The starting design was an antibody Fv modelled against the N-acetyltransferase domain of the mitochondrial amino-acid acetyltransferase from Scheffersomyces stipitis. All structures and binding outcomes here were computed, not measured. Numbering is sequential along each chain.

Target: FTLHNLIEDELVDKNRLVALLDDSFGKNLDTDSYFDRINNSLATLVIVGDYDGAAIITWEYSGTNKIAYLDKFAIAKKNQGLPGLADVIFKIILSSHPHELIWRSRKVNPVNKWYFERCVGSMSSPESQWRIFYTGDIFNRRIDKRRKRIVGSEAVNI

Starting design: VH: QVQLQQSGPRLVRPSQTLSLTCAISGDSVSSNNAIWSWIRQSPSRGLEWLGRTFVSFRTVNDYAVSVKSRITVNPDTSRNQFTLQLNSVTPEDTALYYCARQEYLPEFGNVGPFEYWGQGTLVTVSS VL: QSALTQPASVSGSPGQSITISCTGTSSSSISDGFVNWYQQHPDKAPKVLLYEDSKRASGVSSRFSGSKSGNTASLTISGLQAEDQADYHCSSYNDDSGVVFGGGTKLTVL

The two are predicted to dock like this:
Amino acid sequence: FTLHNLIEDELVDKNRLVALLDDSFGKNLDTDSYFDRINNSLATLVIVGDYDGAAIITWEYSGTNKIAYLDKFAIAKKNQGLPGLADVIFKIILSSHPHELIWRSRKVNPVNKWYFERCVGSMSSPESQWRIFYTGDIFNRRIDKRRKRIVGSEAVNI
Amino acid sequence: QVQLQQSGPRLVRPSQTLSLTCAISGDSVSSNNAIWSWIRQSPSRGLEWLGRTFVSFRTVNDYAVSVKSRITVNPDTSRNQFTLQLNSVTPEDTALYYCARQEYLPEFGNVGPFEYWGQGTLVTVSS
Amino acid sequence: QSALTQPASVSGSPGQSITISCTGTSSSSISDGFVNWYQQHPDKAPKVLLYEDSKRASGVSSRFSGSKSGNTASLTISGLQAEDQADYHCSSYNDDSGVVFGGGTKLTVL
Repeated sequence: FTLHNLIEDELVDKNRLVALLDDSFGKNLDTDSYFDRINNSLATLVIVGDYDGAAIITWEYSGTNKIAYLDKFAIAKKNQGLPGLADVIFKIILSSHPHELIWRSRKVNPVNKWYFERCVGSMSSPESQWRIFYTGDIFNRRIDKRRKRIVGSEAVNI
Repeated sequence: QVQLQQSGPRLVRPSQTLSLTCAISGDSVSSNNAIWSWIRQSPSRGLEWLGRTFVSFRTVNDYAVSVKSRITVNPDTSRNQFTLQLNSVTPEDTALYYCARQEYLPEFGNVGPFEYWGQGTLVTVSS
Repeated sequence: QSALTQPASVSGSPGQSITISCTGTSSSSISDGFVNWYQQHPDKAPKVLLYEDSKRASGVSSRFSGSKSGNTASLTISGLQAEDQADYHCSSYNDDSGVVFGGGTKLTVL
């Protein structure tokens, strides 16, 4: 696997990354606009195998705090349903952000069962279609205040 | 065009396992854009969702609380089908069983309605 | 055990408008989720009419409309026709129960 903190890293084949995201998401992503938008907030880009999967982690800000946020998690369609690849990517993500990582998913999302197995906890509110998942050592010792700040944020789902 | 074709026995004895198969054409059981469910219908309980399988990062199964101790839903990529197994059936499991497909949009996590249904299999549980 | 409450039956004459309600229960709220509506003729599988509370499925007449306010969703059929005689089911998703259906409503066209 490779780790990057810039989209414009010369070791990143941007065309292959775009192809992977479009394959995984059915070409709903405006990739040029997306990469421009996250360029200054990119925390970690993970690429596994021969562009078999990727994860994009951004810094999200709430007041003076920043929180690592899993923004995109993509597996090539040829690799979906196969054991291990998603687990490998998640282990890399967790080792890259061991103290605090969050993401969100719609309550109805069938993938949530997999997420529940990999989070420290989750939260939602009755007024929202979203569930926030969280992990990291900080959430073993922290109270709910930080989680509430994220529930109201608009973000792109995985 | 997606089509779902059901097969399986119509009579099952109490305490036995009900097994049904849903064969898929026009799509793949391993599609990351599809969620595959079993739903049953009886006069006394109406429509009842039983469980689903979703083949994405890995196979993810989700089951209704009322049956989750007795149910298994398995995808079969090689035969492009998915199956229902419901253990320890009683006469209360007598129903018309359907398989069904929902559209899934992974970027936003949206789940659509049950747009494609199998033809239905009436299963009677009796001695 | 219907998680969502629907009237058991409704009736109307051709040309009239009717409304079928779908209300969440204390154990199954619909205020934070989407409601879908299905039409089912005798001996047929259900057919989707509306999804995401109010969006019509492909090929569905504009005579069918939907709304949701708080914990109650509504299906309205205007210009009632004989072929509208069918069972109507609402559906939603519940965090604790998964996919849930209403008990169904039999529509009789008089």

The Fv sat over the target stretch from Arg106 to Pro110. CDR-H3 reached from there to target Phe25 and Lys72, CDR-H2 met the helix carrying target Val111 and Trp114, and CDR-H1 touched target Lys77 and Gln80. The light chain lay against target Lys107, Pro126 and Arg131.

## Heavy-chain G109L

Heavy-chain Gly109 in CDR-H3 grazed target Arg106, Val108, Asn109 and Asn157. With G109L, predicted affinity fell sharply. The variant could not be placed reliably on the target, probably because this spot had no room for leucine or the loop needed glycine's backbone freedom.

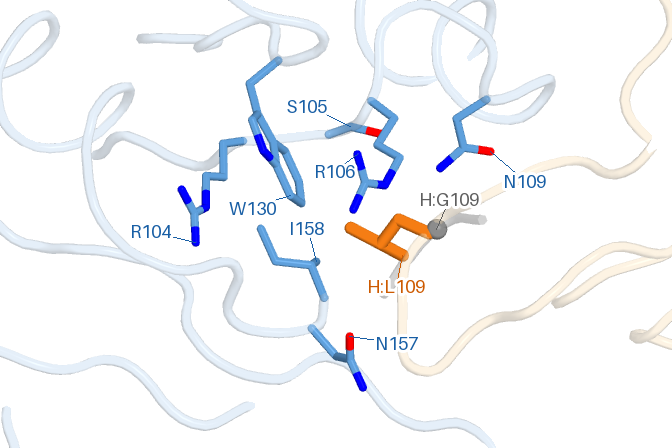
Heavy-chain G109L near target Arg106, Asn109 and Asn157, with the old side chain gray, the new one orange and target residues blue. Dashes in these pictures mark polar contacts in a single prediction; the discussion ignores those that don't recur across predictions.

## Heavy-chain N32D

In CDR-H1, heavy-chain Asn32 rested against target Lys77 and Gln80, hydrogen-bonding to Gln80 and the Ser24 backbone. The change was N32D, and the predicted hold was neither tighter nor looser. Aspartate only brushed Lys77, though attraction to that lysine may have offset the lost bonds.

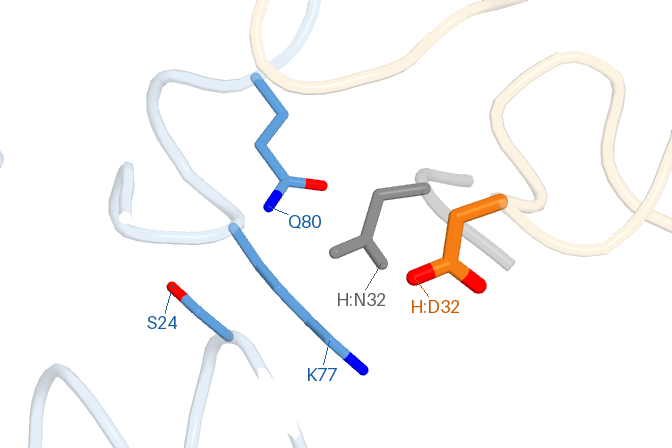
Heavy-chain N32D with target Ser24, Lys77 and Gln80.

## Heavy-chain N110Y

Heavy-chain Asn110 in CDR-H3 hydrogen-bonded to target Arg106. The outcome of N110Y was a loss of predicted binding. No dependable complex emerged, suggesting that a bulky ring fitted poorly where the small amide had been.

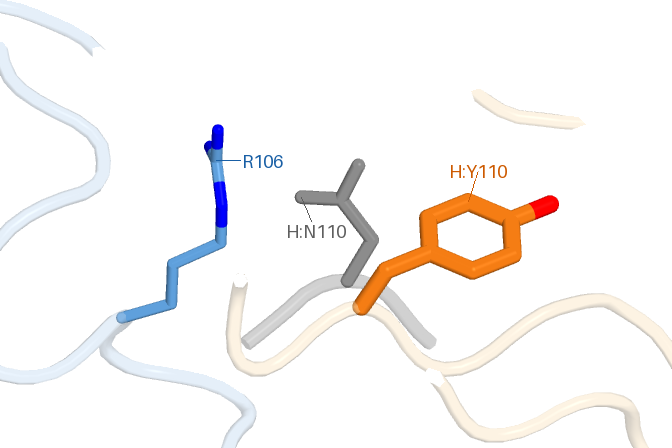
Heavy-chain N110Y beside target Arg106.

## Heavy-chain Y104Q

Heavy-chain Tyr104 in CDR-H3 lay against target Asn109 and Pro110 and hydrogen-bonded to the asparagine. In short, the prediction for Y104Q was far worse. The variant's position on the target was uncertain. Glutamine can hydrogen-bond, but it lacks the flat ring that probably suited the proline.

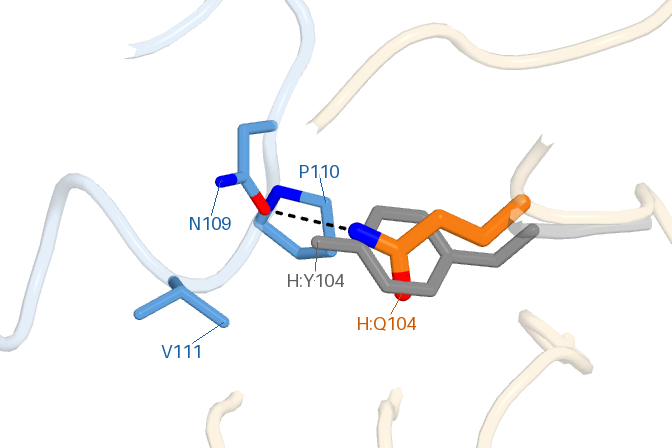
Heavy-chain Y104Q with target Asn109, Pro110 and Val111.

## Light-chain D95E

Light-chain Asp95 in CDR-L3 formed a salt bridge with target Arg131. The predicted consequence of D95E for complex formation was a large gain, and the mutation was carried forward. Glutamate kept the bridge and also leaned on target Lys107, while heavy-chain Arg52 gained a hydrogen bond to the target Val108 backbone. The extra methylene probably let the same charge reach its partner with better packing.

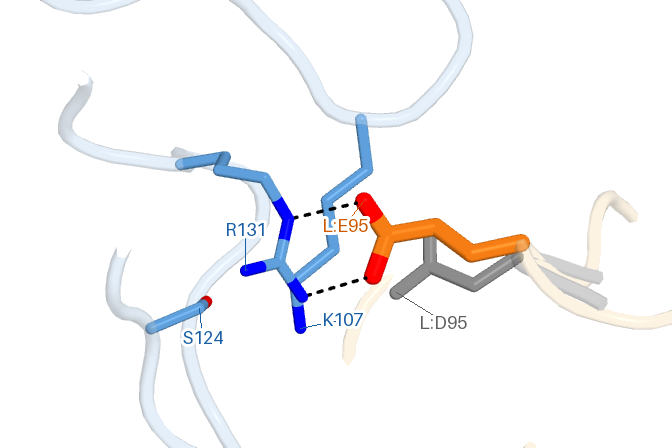
Light-chain D95E with target Lys107, Ser124 and Arg131.

## Heavy-chain V111A

Heavy-chain Val111 in CDR-H3 made hydrophobic contact with target Val108. V111A yielded a binder predicted to grip far less firmly than the best design so far. Alanine hardly reached Val108, and hydrogen bonds were lost from heavy-chain Arg52 to that residue's backbone and from heavy-chain Asn110 to target Arg106. Valine's bulk apparently braced the surrounding contacts.

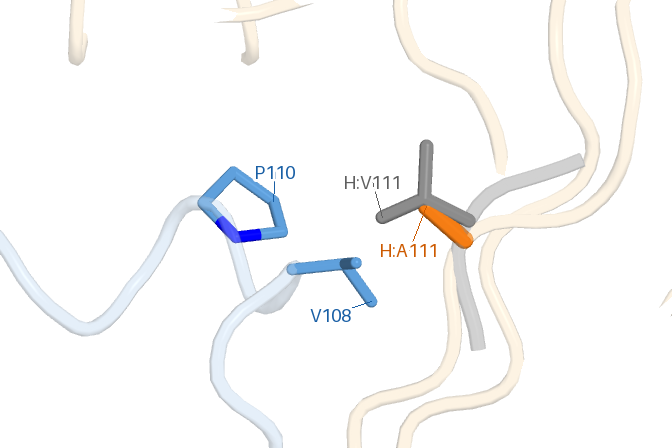
Heavy-chain V111A with target Val108 and Pro110.

## Heavy-chain Y104I

Y104I replaced the heavy-chain tyrosine that hydrogen-bonded to target Asn109 and covered both it and Pro110. Predicted affinity fell. Isoleucine retained only the Pro110 contact. Taken with the glutamine variant, this suggested that the site favored a broad surface and a polar group together.

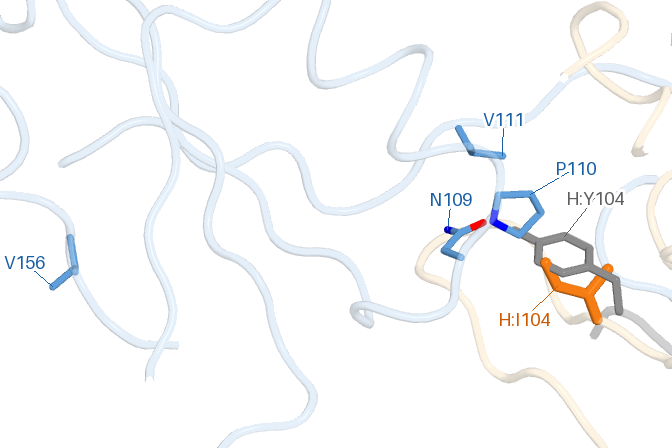
Heavy-chain Y104I with target Asn109, Pro110 and Val111.

## Heavy-chain L105D

Heavy-chain Leu105 in CDR-H3 had no consistent partner on the target. The change was L105D, and the predicted hold was tighter, so it joined light-chain D95E in the best design so far. Aspartate formed a salt bridge with target Lys27, which heavy-chain Glu107 now also touched. Heavy-chain Asn32 regained a hydrogen bond to the target Ser24 backbone, and its neighbor Asn33 added one to the target Phe25 backbone. The new charge pair likely steadied this edge of the interface.

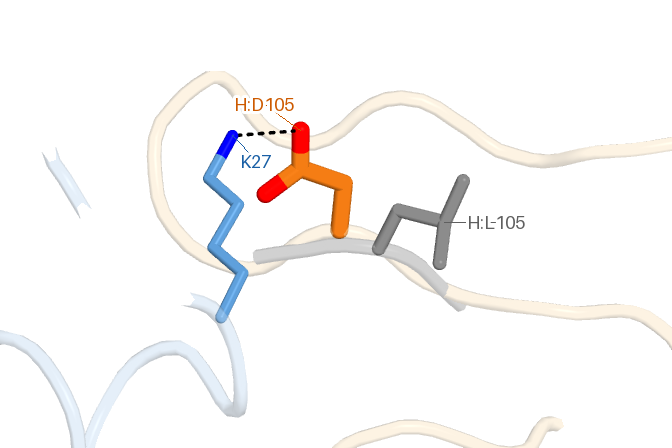
Heavy-chain L105D beside target Lys27.

## Heavy-chain F108Y

Heavy-chain Phe108 in CDR-H3 rested on target Trp130 and shared a backbone-to-backbone hydrogen bond with target Arg106. The outcome of F108Y was no real change in predicted binding. Tyrosine kept both interactions, and its hydroxyl seemed to add nothing.

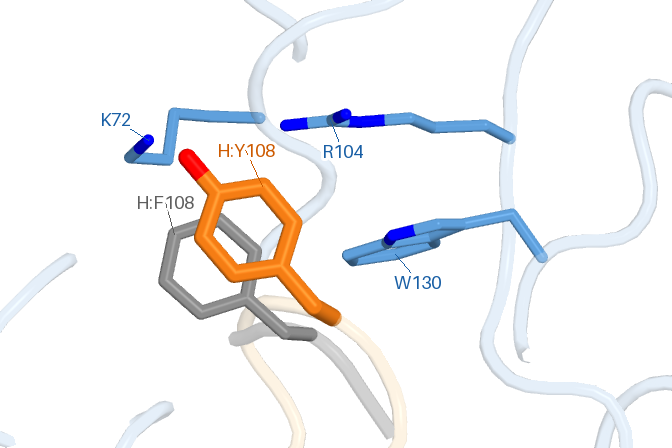
Heavy-chain F108Y with target Lys72, Arg104 and Trp130.

## Heavy-chain F108D

F108D put an acid in place of the same heavy-chain phenylalanine, beside target Arg106 and Trp130. In a word, the prediction was neutral. Aspartate touched both residues and formed a salt bridge with Arg106, but the backbone bond disappeared. Heavy-chain Asn110 also lost its bond to Arg106, and heavy-chain Glu107 its packing against target Lys72. Gains and losses plausibly cancelled.

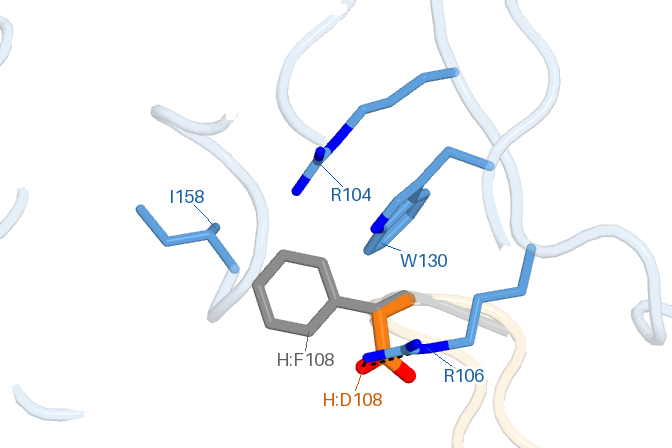
Heavy-chain F108D with target Arg104, Arg106 and Trp130.

## Heavy-chain F57I

Heavy-chain Phe57 in CDR-H2 nestled among target Ile75, Ala86, Val111 and Trp114. The predicted consequence of F57I was a loss of binding. Isoleucine reached only Ala86 and Trp114, so it was probably too small to span this hydrophobic patch.

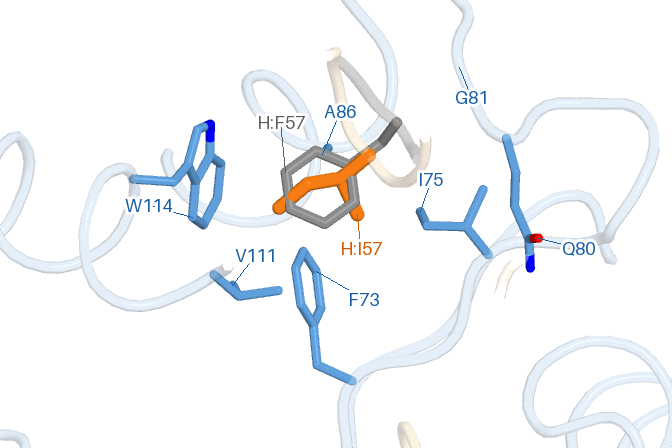
Heavy-chain F57I with target Ile75, Ala86, Val111 and Trp114.

## Light-chain S31G

Light-chain Ser31 in CDR-L1 hydrogen-bonded to the backbone of target Pro126. S31G yielded a binder expected to grip about as firmly as the best design so far. Glycine merely skimmed the target loop from Pro126 to Gln129, implying that the bond had contributed little.

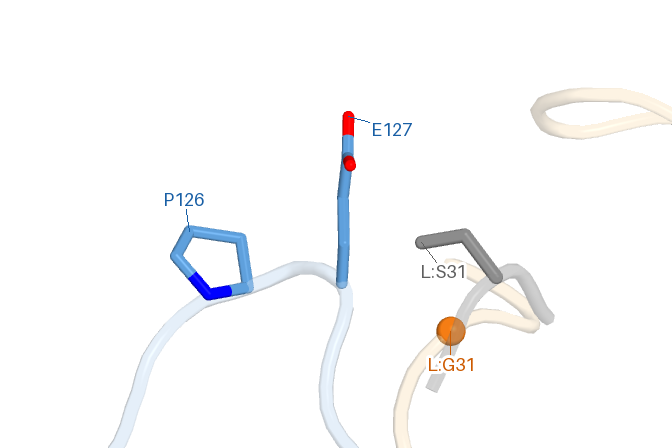
Light-chain S31G with target Pro126 and Glu127.

## Heavy-chain P106I

Heavy-chain Pro106 in CDR-H3 sat against target Phe25. With P106I, predicted affinity dropped steeply. Isoleucine still touched Phe25, and the heavy-chain Phe108 backbone gained a hydrogen bond to target Arg106. However, heavy-chain Asn33 and light-chain Ser31 lost their bonds to the target backbone, and heavy-chain Glu107 no longer pressed against target Lys72. Proline's rigidity had probably held the loop in a shape that seated the whole Fv.

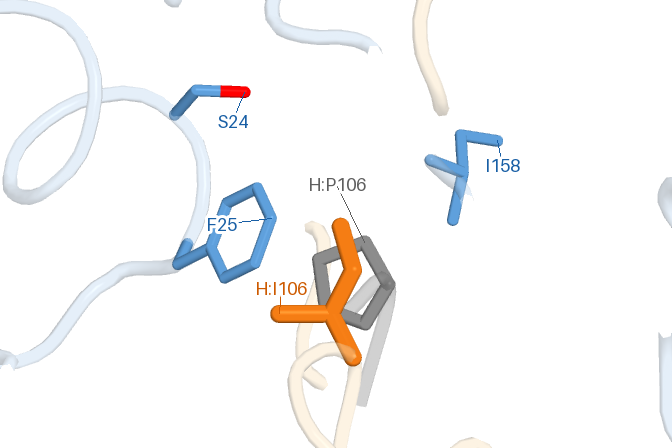
Heavy-chain P106I with target Ser24, Phe25 and Ile158.

## Heavy-chain P106F

The change was P106F, exchanging the heavy-chain proline against target Phe25 for an aromatic residue. The predicted hold was looser. Phenylalanine kept that contact, but heavy-chain Asn33 again lost its bond to the Phe25 backbone, and heavy-chain Glu107 its packing against target Lys72. This too pointed to a role for proline in shaping the loop.

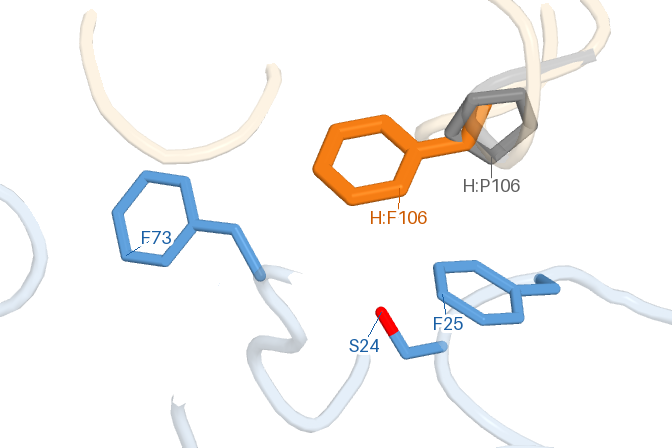
Heavy-chain P106F with target Ser24, Phe25 and Phe73.

## Light-chain S31T

S31T added a methyl group to the light-chain serine that bonded to the target Pro126 backbone. The outcome was no real change in predicted binding. Threonine preserved the hydrogen bond and, like glycine, suggested a tolerant position. Serine stayed.

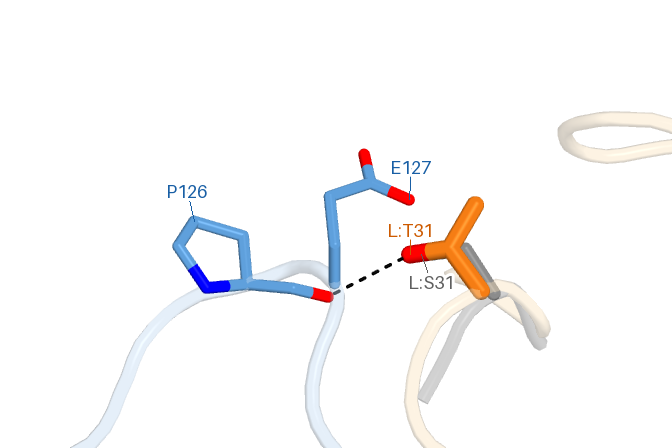
Light-chain S31T with target Pro126 and Glu127.

## Heavy-chain V60F

Heavy-chain Val60 in CDR-H2 touched target Lys113. In a word, the prediction for V60F was better, and the mutation was carried forward. Phenylalanine spread across target Pro110, Val111, Lys113 and Trp114, and heavy-chain Asn32 gained a hydrogen bond to target Lys77. Heavy-chain Arg58 gave up its contact with Trp114 and its salt bridge to target Glu117, but the wider nonpolar coverage apparently outweighed that cost.

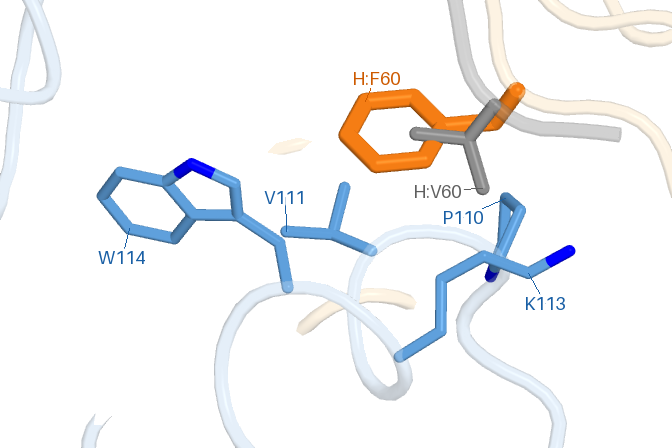
Heavy-chain V60F with target Pro110, Val111, Lys113 and Trp114.

## Heavy-chain F60M

F60M put a flexible side chain in place of the heavy-chain ring covering target Pro110, Val111, Lys113 and Trp114. It made no appreciable difference to predicted complex formation, so phenylalanine stayed. Methionine contacted only Val111 and Trp114, but heavy-chain Arg58 recovered its salt bridge with target Glu117, which may have compensated.

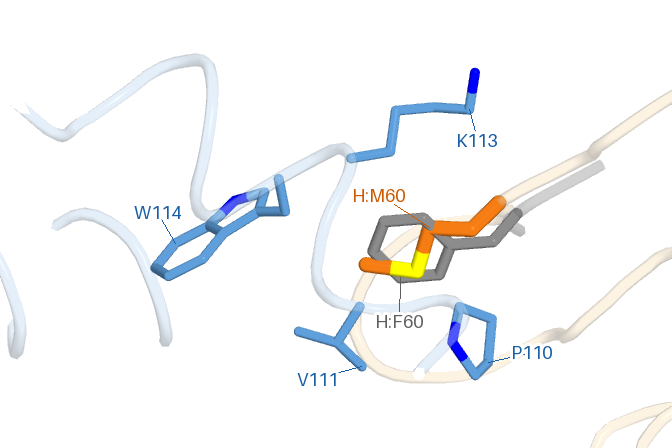
Heavy-chain F60M with target Pro110, Val111, Lys113 and Trp114.

## The final design and what the predictions favor

The best design overall carried light-chain D95E and heavy-chain L105D+V60F. It was predicted to bind far better than the start, and its interface was modelled with confidence.

Final design: VH: QVQLQQSGPRLVRPSQTLSLTCAISGDSVSSNNAIWSWIRQSPSRGLEWLGRTFVSFRTFNDYAVSVKSRITVNPDTSRNQFTLQLNSVTPEDTALYYCARQEYDPEFGNVGPFEYWGQGTLVTVSS VL: QSALTQPASVSGSPGQSITISCTGTSSSSISDGFVNWYQQHPDKAPKVLLYEDSKRASGVSSRFSGSKSGNTASLTISGLQAEDQADYHCSSYNEDSGVVFGGGTKLTVL

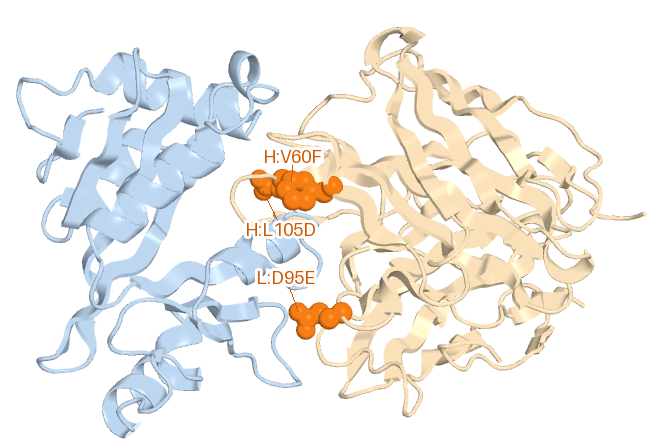
The final complex, with the target pale blue, the binder pale orange and the side chains that differ from the start as orange spheres.

The predictions favored substantial nonpolar side chains along the target surface from Val108 to Trp114. On the heavy chain, that meant valine at 111, tyrosine at 104 for both its ring and its hydrogen bond, phenylalanine at 57, and phenylalanine or methionine at 60. They also favored acids within reach of the flanking basic residues: light-chain Glu95 for target Arg131, and heavy-chain Asp105 for target Lys27.

Heavy-chain positions 32 and 108 and light-chain position 31 tolerated the mutations tried, without predicted benefit. The predictions argued against shrinking heavy-chain Val111, removing the rings of heavy-chain Phe57 or Tyr104, or disturbing CDR-H3 by replacing its rigid Pro106 or adding bulk at its Gly109 or Asn110.